Side-chain swaps in an antibody Fv against a Slashvirus phage protein

The target is a phage protein from Slashvirus: MRMINMKTIIDTIKEETKTFIAVNGHKPDTVALGAIQRQAIKEYLKTCTFTSDKMLESNVICGLKIVEAITPDQVSVYKELW

The starting Fv, numbered sequentially along each chain: VH: EVKLHQSGAELVNPGASVKISCKAPGYTSTDFKMEWVKQRPGHGLEWIGEIYLKNGETNYNEKFKDKATFTADTSSNTAYMQLSSLTSDDSAVYYCAKSPESYWGQGTTVTVSS VL: DIELTQSPSSMYASLGERVTITCKASQDVLNFLNWFQQKPGKSPKTLIYHARLLDDGVPSRFSGSGSGQDYSLIISSLEFEDMGIYYCLQSFDDPATFGGGTKLELK

Modelled complex:
């Protein structure tokens, strides 16, 4: 299992967001992240300079709500319906 | 409230070294980082780097890599910063701060005489 | 290095006034931006982590907002004890860097 650095995760989310907007004509509000990505985010947040344990409770990245994806390396953006 | 205690003010000659200590009294875990920050009038705040107390792993701002050296004593939860080859540009107040949850030391004033 | 530009560099404000201090980053810092308060002769004190997360014991009149490159610290109703210098810090990319500070003085 490869460690995925935080910058790569961010770039992937931005690219998926760009594609989503181009296809759908509106912004997504949610990103589904696999266990690998969620673990890499947790490790990054723990190692940030001047961090807080409250940052680990953050459920948002790149302005998108994080939800758990089944596929371990999944990065998928979408808009939740009512 | 956890407070960090830093060693006292230093008046030193150019070219000398100084070692600043920073203690976390009453804190029993070593699972934290000590951040080091420099403050000069007119230069604001600068991040020097950090040391993870549990294993001694360091991360330096490249600007300070040849100036500062971090060490730690896990038995006393004390971090140290040594500043070498001192010049007048090194005259400043130096702070330590714990991470996570930023508790700050009171600051240590270093004055490099002419 | 990521540069943080704070505005204004200094200001006067009256008790009870709403105060807004801004911090502009040279690139997206993804909300890895903290706010600190420093009173004269004292150590810095953390106010806000991660753009919006208020530190324990910080009065609720303090709040943070923003995203991307543009962030703000807001004091909803200024108190006498709020005088001092305010700094932003980004921790997204090494080295961590501070803004130049905003001095807040009583009018």
């Amino acid at each position: 299992m490869r460690m995925i650095n935080m910058k790569t995760i961010i770039d992937t989310i931005k690219e998926e967001t760009k594609t989503f907007i181009a296809v759908n004509g509106h912004k997504p509000d949610t990103v589904a992240l696999g266990a690998i990505q969620r673990q890499a985010i947790k490790e990054y947040l723990k190692t940030c300079t001047f961090t807080s344990d409250k940052m680990l409770e953050s459920n948002v990245i790149c302005g998108l709500k994080i939800v758990e994806a089944i596929t371990p390396d999944q990065v998928s953006v979408y808009k939740e319906l009512w | 409230e956890v407070k960090l205690h830093q060693s006292g003010a230093e008046l030193v000659n150019p070219g000398a070294s100084v070692k600043i200590s920073c203690k976390a009294p009453g804190y029993t875990s070593t699972d934290f980082k000590m951040e080091w920050v420099k403050q000069r009038p007119g230069h604001g705040l600068e991040w020097i780097g950090e040391i993870y107390l549990k294993n001694g792993e360091t991360n330096y701002n490249e600007k300070f890599k040849d100036k500062a050296t971090f060490t730690a004593d896990t038995s006393s939860n004390t971090a140290y910063m040594q500043l070498s080859s001192l010049t007048s540009d090194d005259s400043a107040v130096y702070y330590c701060a714990k991470s996570p949850e930023s508790y700050w030391g009171q600051g240590t004033t270093v004055t490099v005489s002419s | 290095d990521i540069e943080l530009t704070q505005s204004p560099s200094s200001m006067y404000a009256s008790l009870g006034e709403r105060v807004t201090i801004t911090c502009k980053a040279s690139q997206d810092v993804l909300n890895f931006l903290n706010w600190f308060q420093q009173k004269p002769g004292k150590s810095p004190k953390t106010l806000i982590y991660h753009a919006r997360l208020l530190d324990d014991g910080v009065p609720s009149r303090f709040s943070g907002s923003g995203s991307g490159q543009d962030y703000s610290l807001i004091i909803s109703s200024l108190e006498f004890e709020d005088m001092g210098i305010y700094y932003c810090l980004q921790s997204f990319d090494d080295p961590a860097t501070f803004g130049g500070g905003t001095k807040l003085e009583l009018k």

Every structure and binding outcome here is a computed prediction rather than a measurement.

Mutant 1. Are heavy-chain K33Y (CDR-H1) and S102A (CDR-H3), with light-chain S91P (CDR-L3), predicted to strengthen or weaken binding? Result: Predicted to weaken it, so the starting Fv remains the working design. K33 hydrogen-bonds to the backbone of target T47 and C48, S102 grazes target F50, and S91 rests against target T49. The mutant cannot be placed reliably; lost hydrogen bonds or a proline-stiffened loop might be responsible.

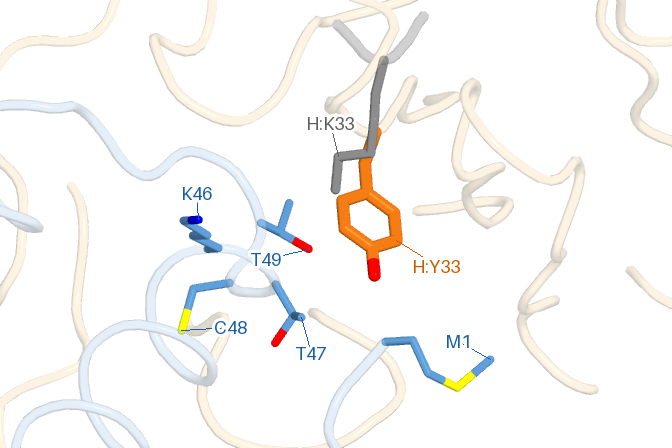
Heavy-chain K33Y near target K46, T47, C48 and T49, with the old side chain gray, the new one orange and the target's residues blue. Only one of the repeated predictions is pictured each time, with dashes for its possible hydrogen bonds; some don't hold up in repeat predictions, and the text doesn't count them.

Mutant 2. Would you say heavy-chain A97V and E101N (CDR-H3), with light-chain F32V (CDR-L1), push predicted affinity up or down? Result: Neither direction, it seems, and none is kept. V97 retains contact with target F50. N101 keeps the backbone hydrogen bond to target T51, losing both a bond to target D53 and the repulsion from it. F32 lies against target Y44, L45, C48 and M55, whereas valine only skims the last three. Gains and losses may cancel.

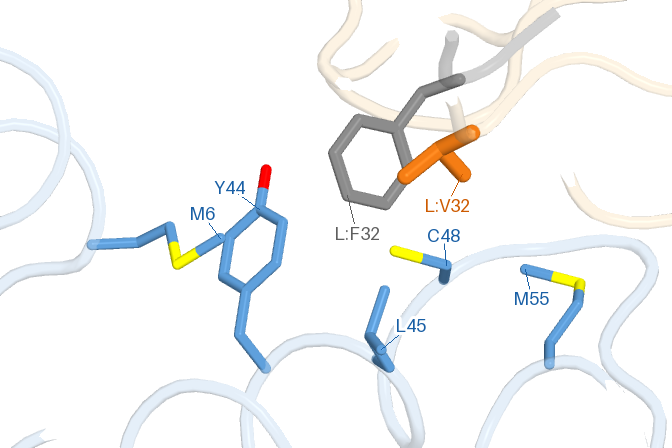
Light-chain F32V beside target Y44, L45, C48 and M55.

Mutant 3. Is heavy-chain E50D (CDR-H2), with light-chain Y49W (framework) and L89H (CDR-L3), neutral for predicted binding? Result: No, it's detrimental. Heavy-chain E50 only brushes target T47 and T49, but Y49 covers target F50, T51 and S52, and L89 also meets F50. No dependable complex emerges, perhaps because extra bulk or polarity disturbs the pocket around that phenylalanine.

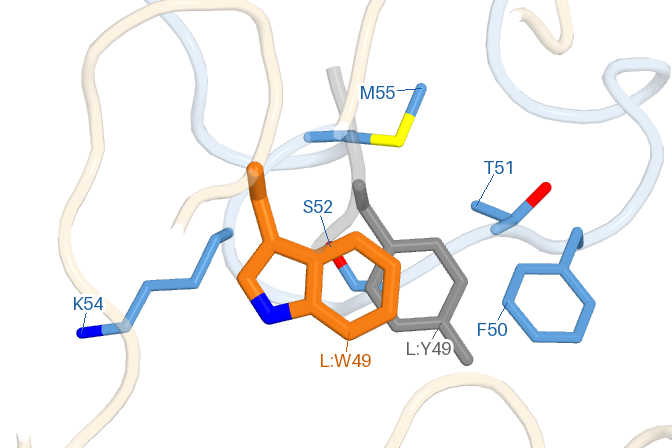
Light-chain Y49W beside target F50, T51, S52, K54 and M55.

Mutant 4. Should heavy-chain P100E (CDR-H3), with light-chain D28E (CDR-L1) and L53R (CDR-L2), strengthen or weaken binding? Result: Predicted to weaken it. P100 touches target T51 and S52, D28 forms a salt bridge with target K14, and L53 leans on target K54 and M55. The mutant's placement is uncertain, though repulsion is plausible: glutamate arrives near target D53, and arginine near K54.

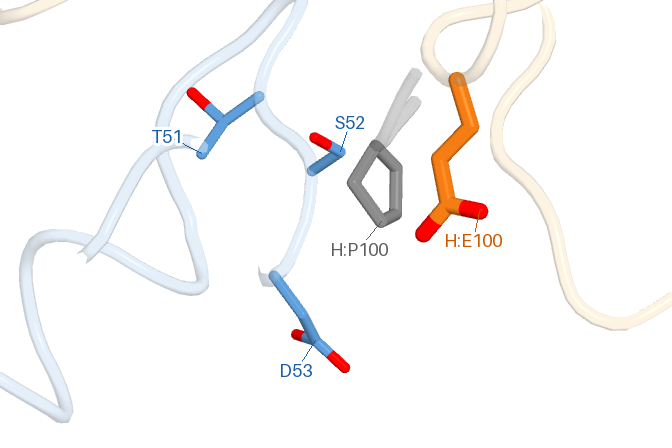
Heavy-chain P100E near target T51, S52 and D53.

Mutant 5. Which way do heavy-chain S99R (CDR-H3) and light-chain D28N (CDR-L1) and L54E (CDR-L2) move predicted affinity? Result: Down, by a large margin. S99 hydrogen-bonds to the backbone of target F50 and T51, and L54 grazes target K54. Arginine is far bulkier than serine, and asparagine lacks the charge D28 offers target K14. Without a trustworthy modelled complex, the loss is hard to apportion.

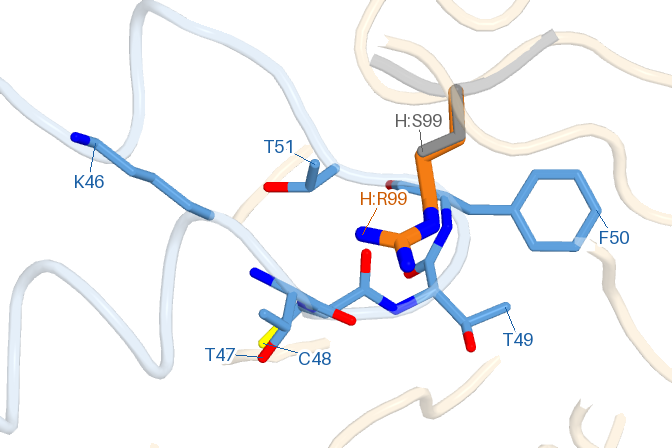
Heavy-chain S99R, laid onto the earlier design's pose, with target K46 through T51.

Mutant 6. Is heavy-chain E35V (CDR-H1), with light-chain L54W (CDR-L2) and F92S (CDR-L3), a neutral change? Result: Yes, predicted binding stays about the same, and the working design stands. V35 keeps target F50 but lets go of target T49. S92 gives up packing against target I10 and a backbone hydrogen bond to target Y44, while W54's backbone gains one to target K54. The D28 salt bridge also disappears, suggesting it is dispensable.

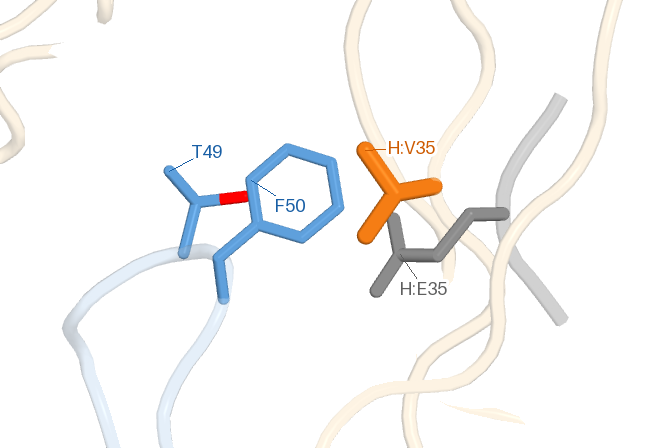
Heavy-chain E35V beside target T49 and F50.

Mutant 7. Is light-chain N34Y (CDR-L1) alone predicted to strengthen or weaken binding? Result: Predicted to weaken it. N34 hydrogen-bonds to the backbone of target F50, and with tyrosine the complex is no longer well defined. A compact amide probably serves that backbone better than a long aromatic side chain.

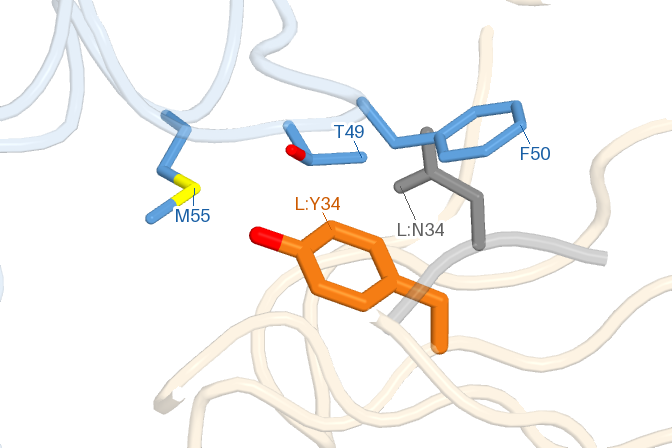
Light-chain N34Y near target T49, F50 and M55.

Mutant 8. What do you think: do light-chain Y49K (framework), S91G and F92Q (both CDR-L3) push predicted affinity up or down? Result: Sharply down. Y49 shelters target F50 through S52, S91 meets target T49, and F92 meets target I10. No reliable arrangement is found; removing two aromatic rings and loosening a loop may strip away too much support.

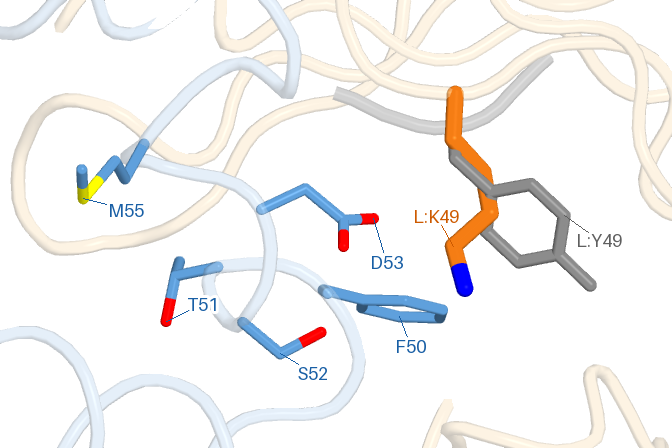
Light-chain Y49K beside target F50, T51, S52, D53 and M55.

Mutant 9. Is heavy-chain S99R (CDR-H3) on its own neutral for predicted binding? Result: No, it's detrimental. Serine's hydrogen bonds to the backbone of target F50 and T51 give way to an uncertain complex. Arginine likely lacks room here, and may account for part of mutant 5's larger drop.

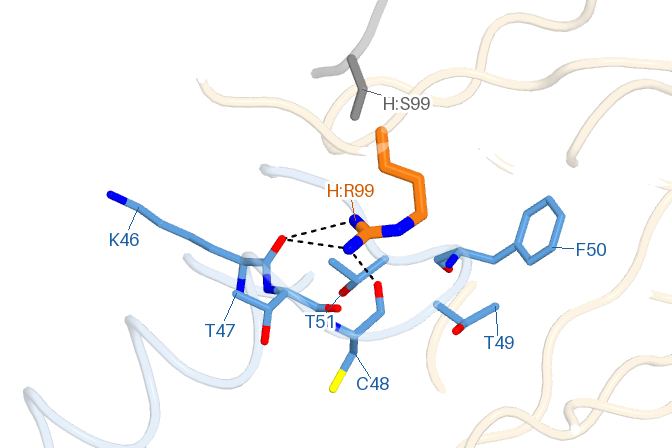
Heavy-chain S99R with target K46 through T51.

Mutant 10. Are heavy-chain E101I (CDR-H3) and light-chain F32Y (CDR-L1) and L53F (CDR-L2) expected to strengthen or weaken binding? Result: Expected to weaken it. E101 bonds to target T51 and D53, F32 fills the patch around target Y44 and M55, and L53 adjoins target K54 and M55. The mutant has no convincing placement, and the old contacts do not single out a cause.

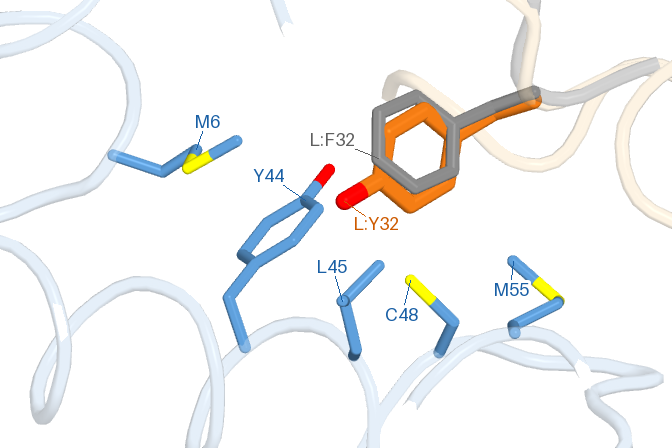
Light-chain F32Y, laid onto the earlier design's pose, near target Y44, L45, C48 and M55.

Mutant 11. Does heavy-chain S99T (CDR-H3) send predicted affinity up or down? Result: Up, and this becomes the working design. Threonine preserves serine's hydrogen bonds to the backbone of target F50 and T51. Light-chain N31 and F32 gain contact with target C62 and I10, respectively, while the D28 salt bridge goes. The added methyl may improve the fit without the crowding arginine would bring.

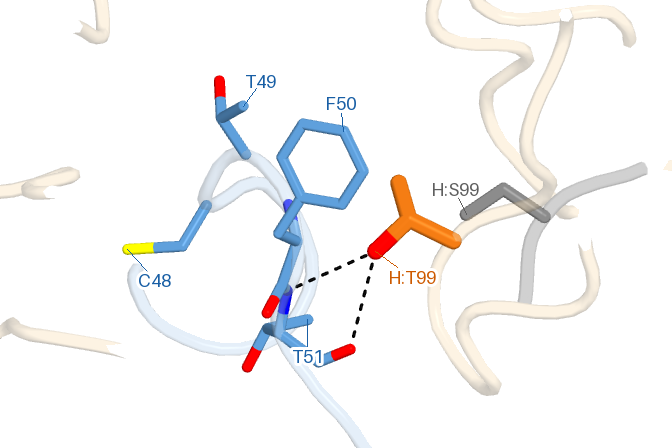
Heavy-chain S99T beside target C48, T49, F50 and T51.

Mutant 12. Is heavy-chain K33V (CDR-H1), with light-chain L30M (CDR-L1) and S91N (CDR-L3), neutral for predicted binding? Result: No, it's beneficial, and all three swaps join the working design. V33 trades a hydrogen bond to target T47 for packing. M30 reaches target K14 as well as C62. N91 keeps target T49, hydrogen-bonds to its backbone and also touches target C48. T99 loses its bond to target T51, and no single swap can claim the gain.

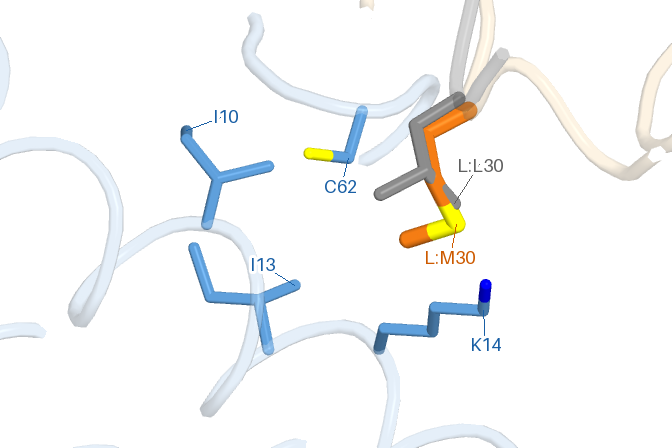
Light-chain L30M near target I10, I13, K14 and C62.

Mutant 13. Should heavy-chain V33Y (CDR-H1), with light-chain M30F and N34Y (CDR-L1), strengthen or weaken binding? Result: Predicted to weaken it greatly. The Fv docks differently. Neither tyrosine holds a lasting contact, so V33's packing against target T47 and N34's bond to target F50 vanish. Position 30 moves from target K14 and C62 to T17, I21, K27, P28 and L64. The tyrosines are suspects, since both appear in earlier weakened mutants.

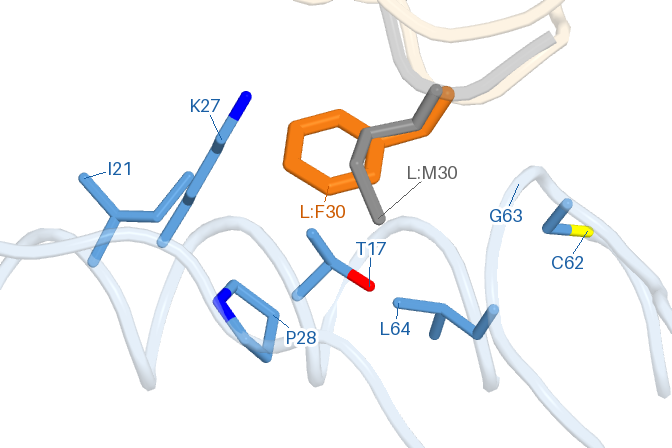
Light-chain M30F, with the old binder laid onto the new pose, near target T17, I21, K27, P28 and L64.

Mutant 14. Would you expect light-chain D28Q and M30D (CDR-L1), with L89Y (CDR-L3), to raise or lower predicted affinity? Result: Lower it, steeply. D28 now hardly reaches target K14, but M30 lies against target K14 and C62, and L89 against target F50. The complex cannot be modelled with any assurance. Aspartate may forfeit greasy contact, and tyrosine may crowd F50.

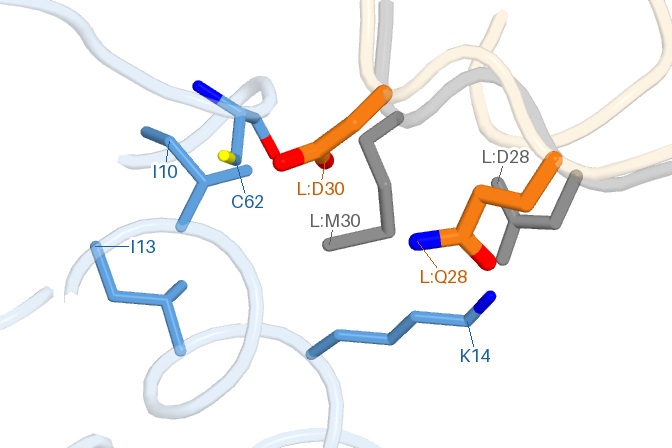
Light-chain M30D and D28Q, laid onto the earlier design's pose, near target I10, I13, K14 and C62.

Mutant 15. Is heavy-chain E101G (CDR-H3), with light-chain M30F (CDR-L1) and D55E (CDR-L2), neutral for predicted binding? Result: No, it's beneficial, and the working design takes all three. G101 removes a negative charge beside target D53 and restores the backbone hydrogen bond to target T51. F30 keeps target K14 and C62. The longer E55 hydrogen-bonds to target S52, where aspartate had no stable contact. Credit is unresolved, but phenylalanine at 30 is evidently tolerable in this company.

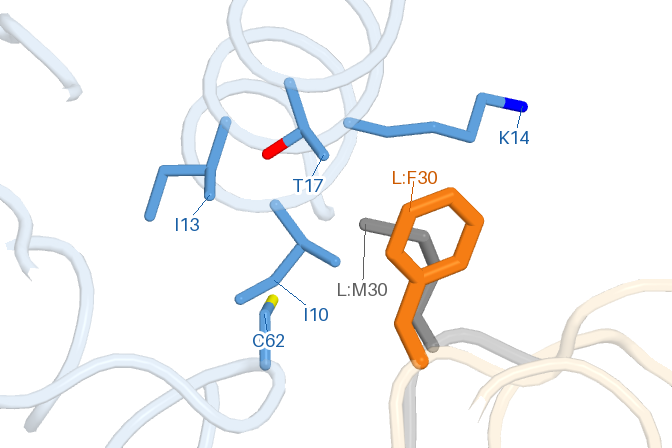
Light-chain M30F near target I10, I13, K14, T17 and C62.

Mutant 16. Are heavy-chain E57N (CDR-H2) and light-chain N34Y (CDR-L1) and R52D (CDR-L2) predicted to strengthen or weaken binding? Result: Predicted to weaken it. N57 loses a faint contact with target M3 and I4, and D52 one with target G63. Y34 fits this time, against target F50 and T51, but bonds to the backbone of target S52 instead of F50. Light-chain Y49 and E55 both lose S52, so tyrosine may displace useful contacts.

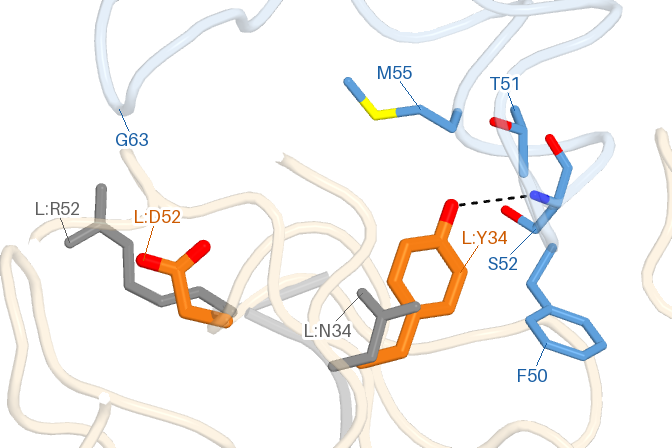
Light-chain N34Y and R52D near target F50, T51, S52, M55 and G63.

The best design is mutant 15, carrying heavy-chain K33V, S99T and E101G and light-chain L30F, S91N and D55E. It is predicted to bind far better than the start, with a confidently modelled interface: VH: EVKLHQSGAELVNPGASVKISCKAPGYTSTDFVMEWVKQRPGHGLEWIGEIYLKNGETNYNEKFKDKATFTADTSSNTAYMQLSSLTSDDSAVYYCAKTPGSYWGQGTTVTVSS VL: DIELTQSPSSMYASLGERVTITCKASQDVFNFLNWFQQKPGKSPKTLIYHARLLEDGVPSRFSGSGSGQDYSLIISSLEFEDMGIYYCLQNFDDPATFGGGTKLELK

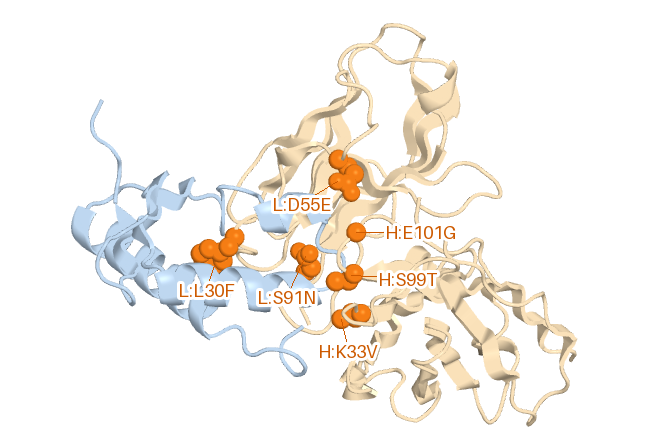
The whole final complex, target pale blue and binder pale orange, with side chains that differ from the start as orange spheres.

So what does this target want? The predictions favor a largely hydrophobic pocket for its F50, lined by heavy-chain V37, A97 and W104 and light-chain F36, L89 and F98. They favor compact hydrogen-bonding partners for the backbone of its T49 through T51: heavy-chain T99 and light-chain N34 and N91, plus the backbone of heavy-chain G101, which puts no charge beside target D53. Around that core, they favor heavy-chain V33 against target T47, a hydrophobic light-chain residue 30 against target K14 and C62, and light-chain Y49 and E55 at target S52.

The clearest swaps to avoid are heavy-chain S99R and light-chain N34Y, each predicted to weaken binding on its own. Tyrosine at heavy-chain 33 and replacements of light-chain Y49 or L89 also fare poorly, but appear only alongside other swaps, so those warnings are less certain.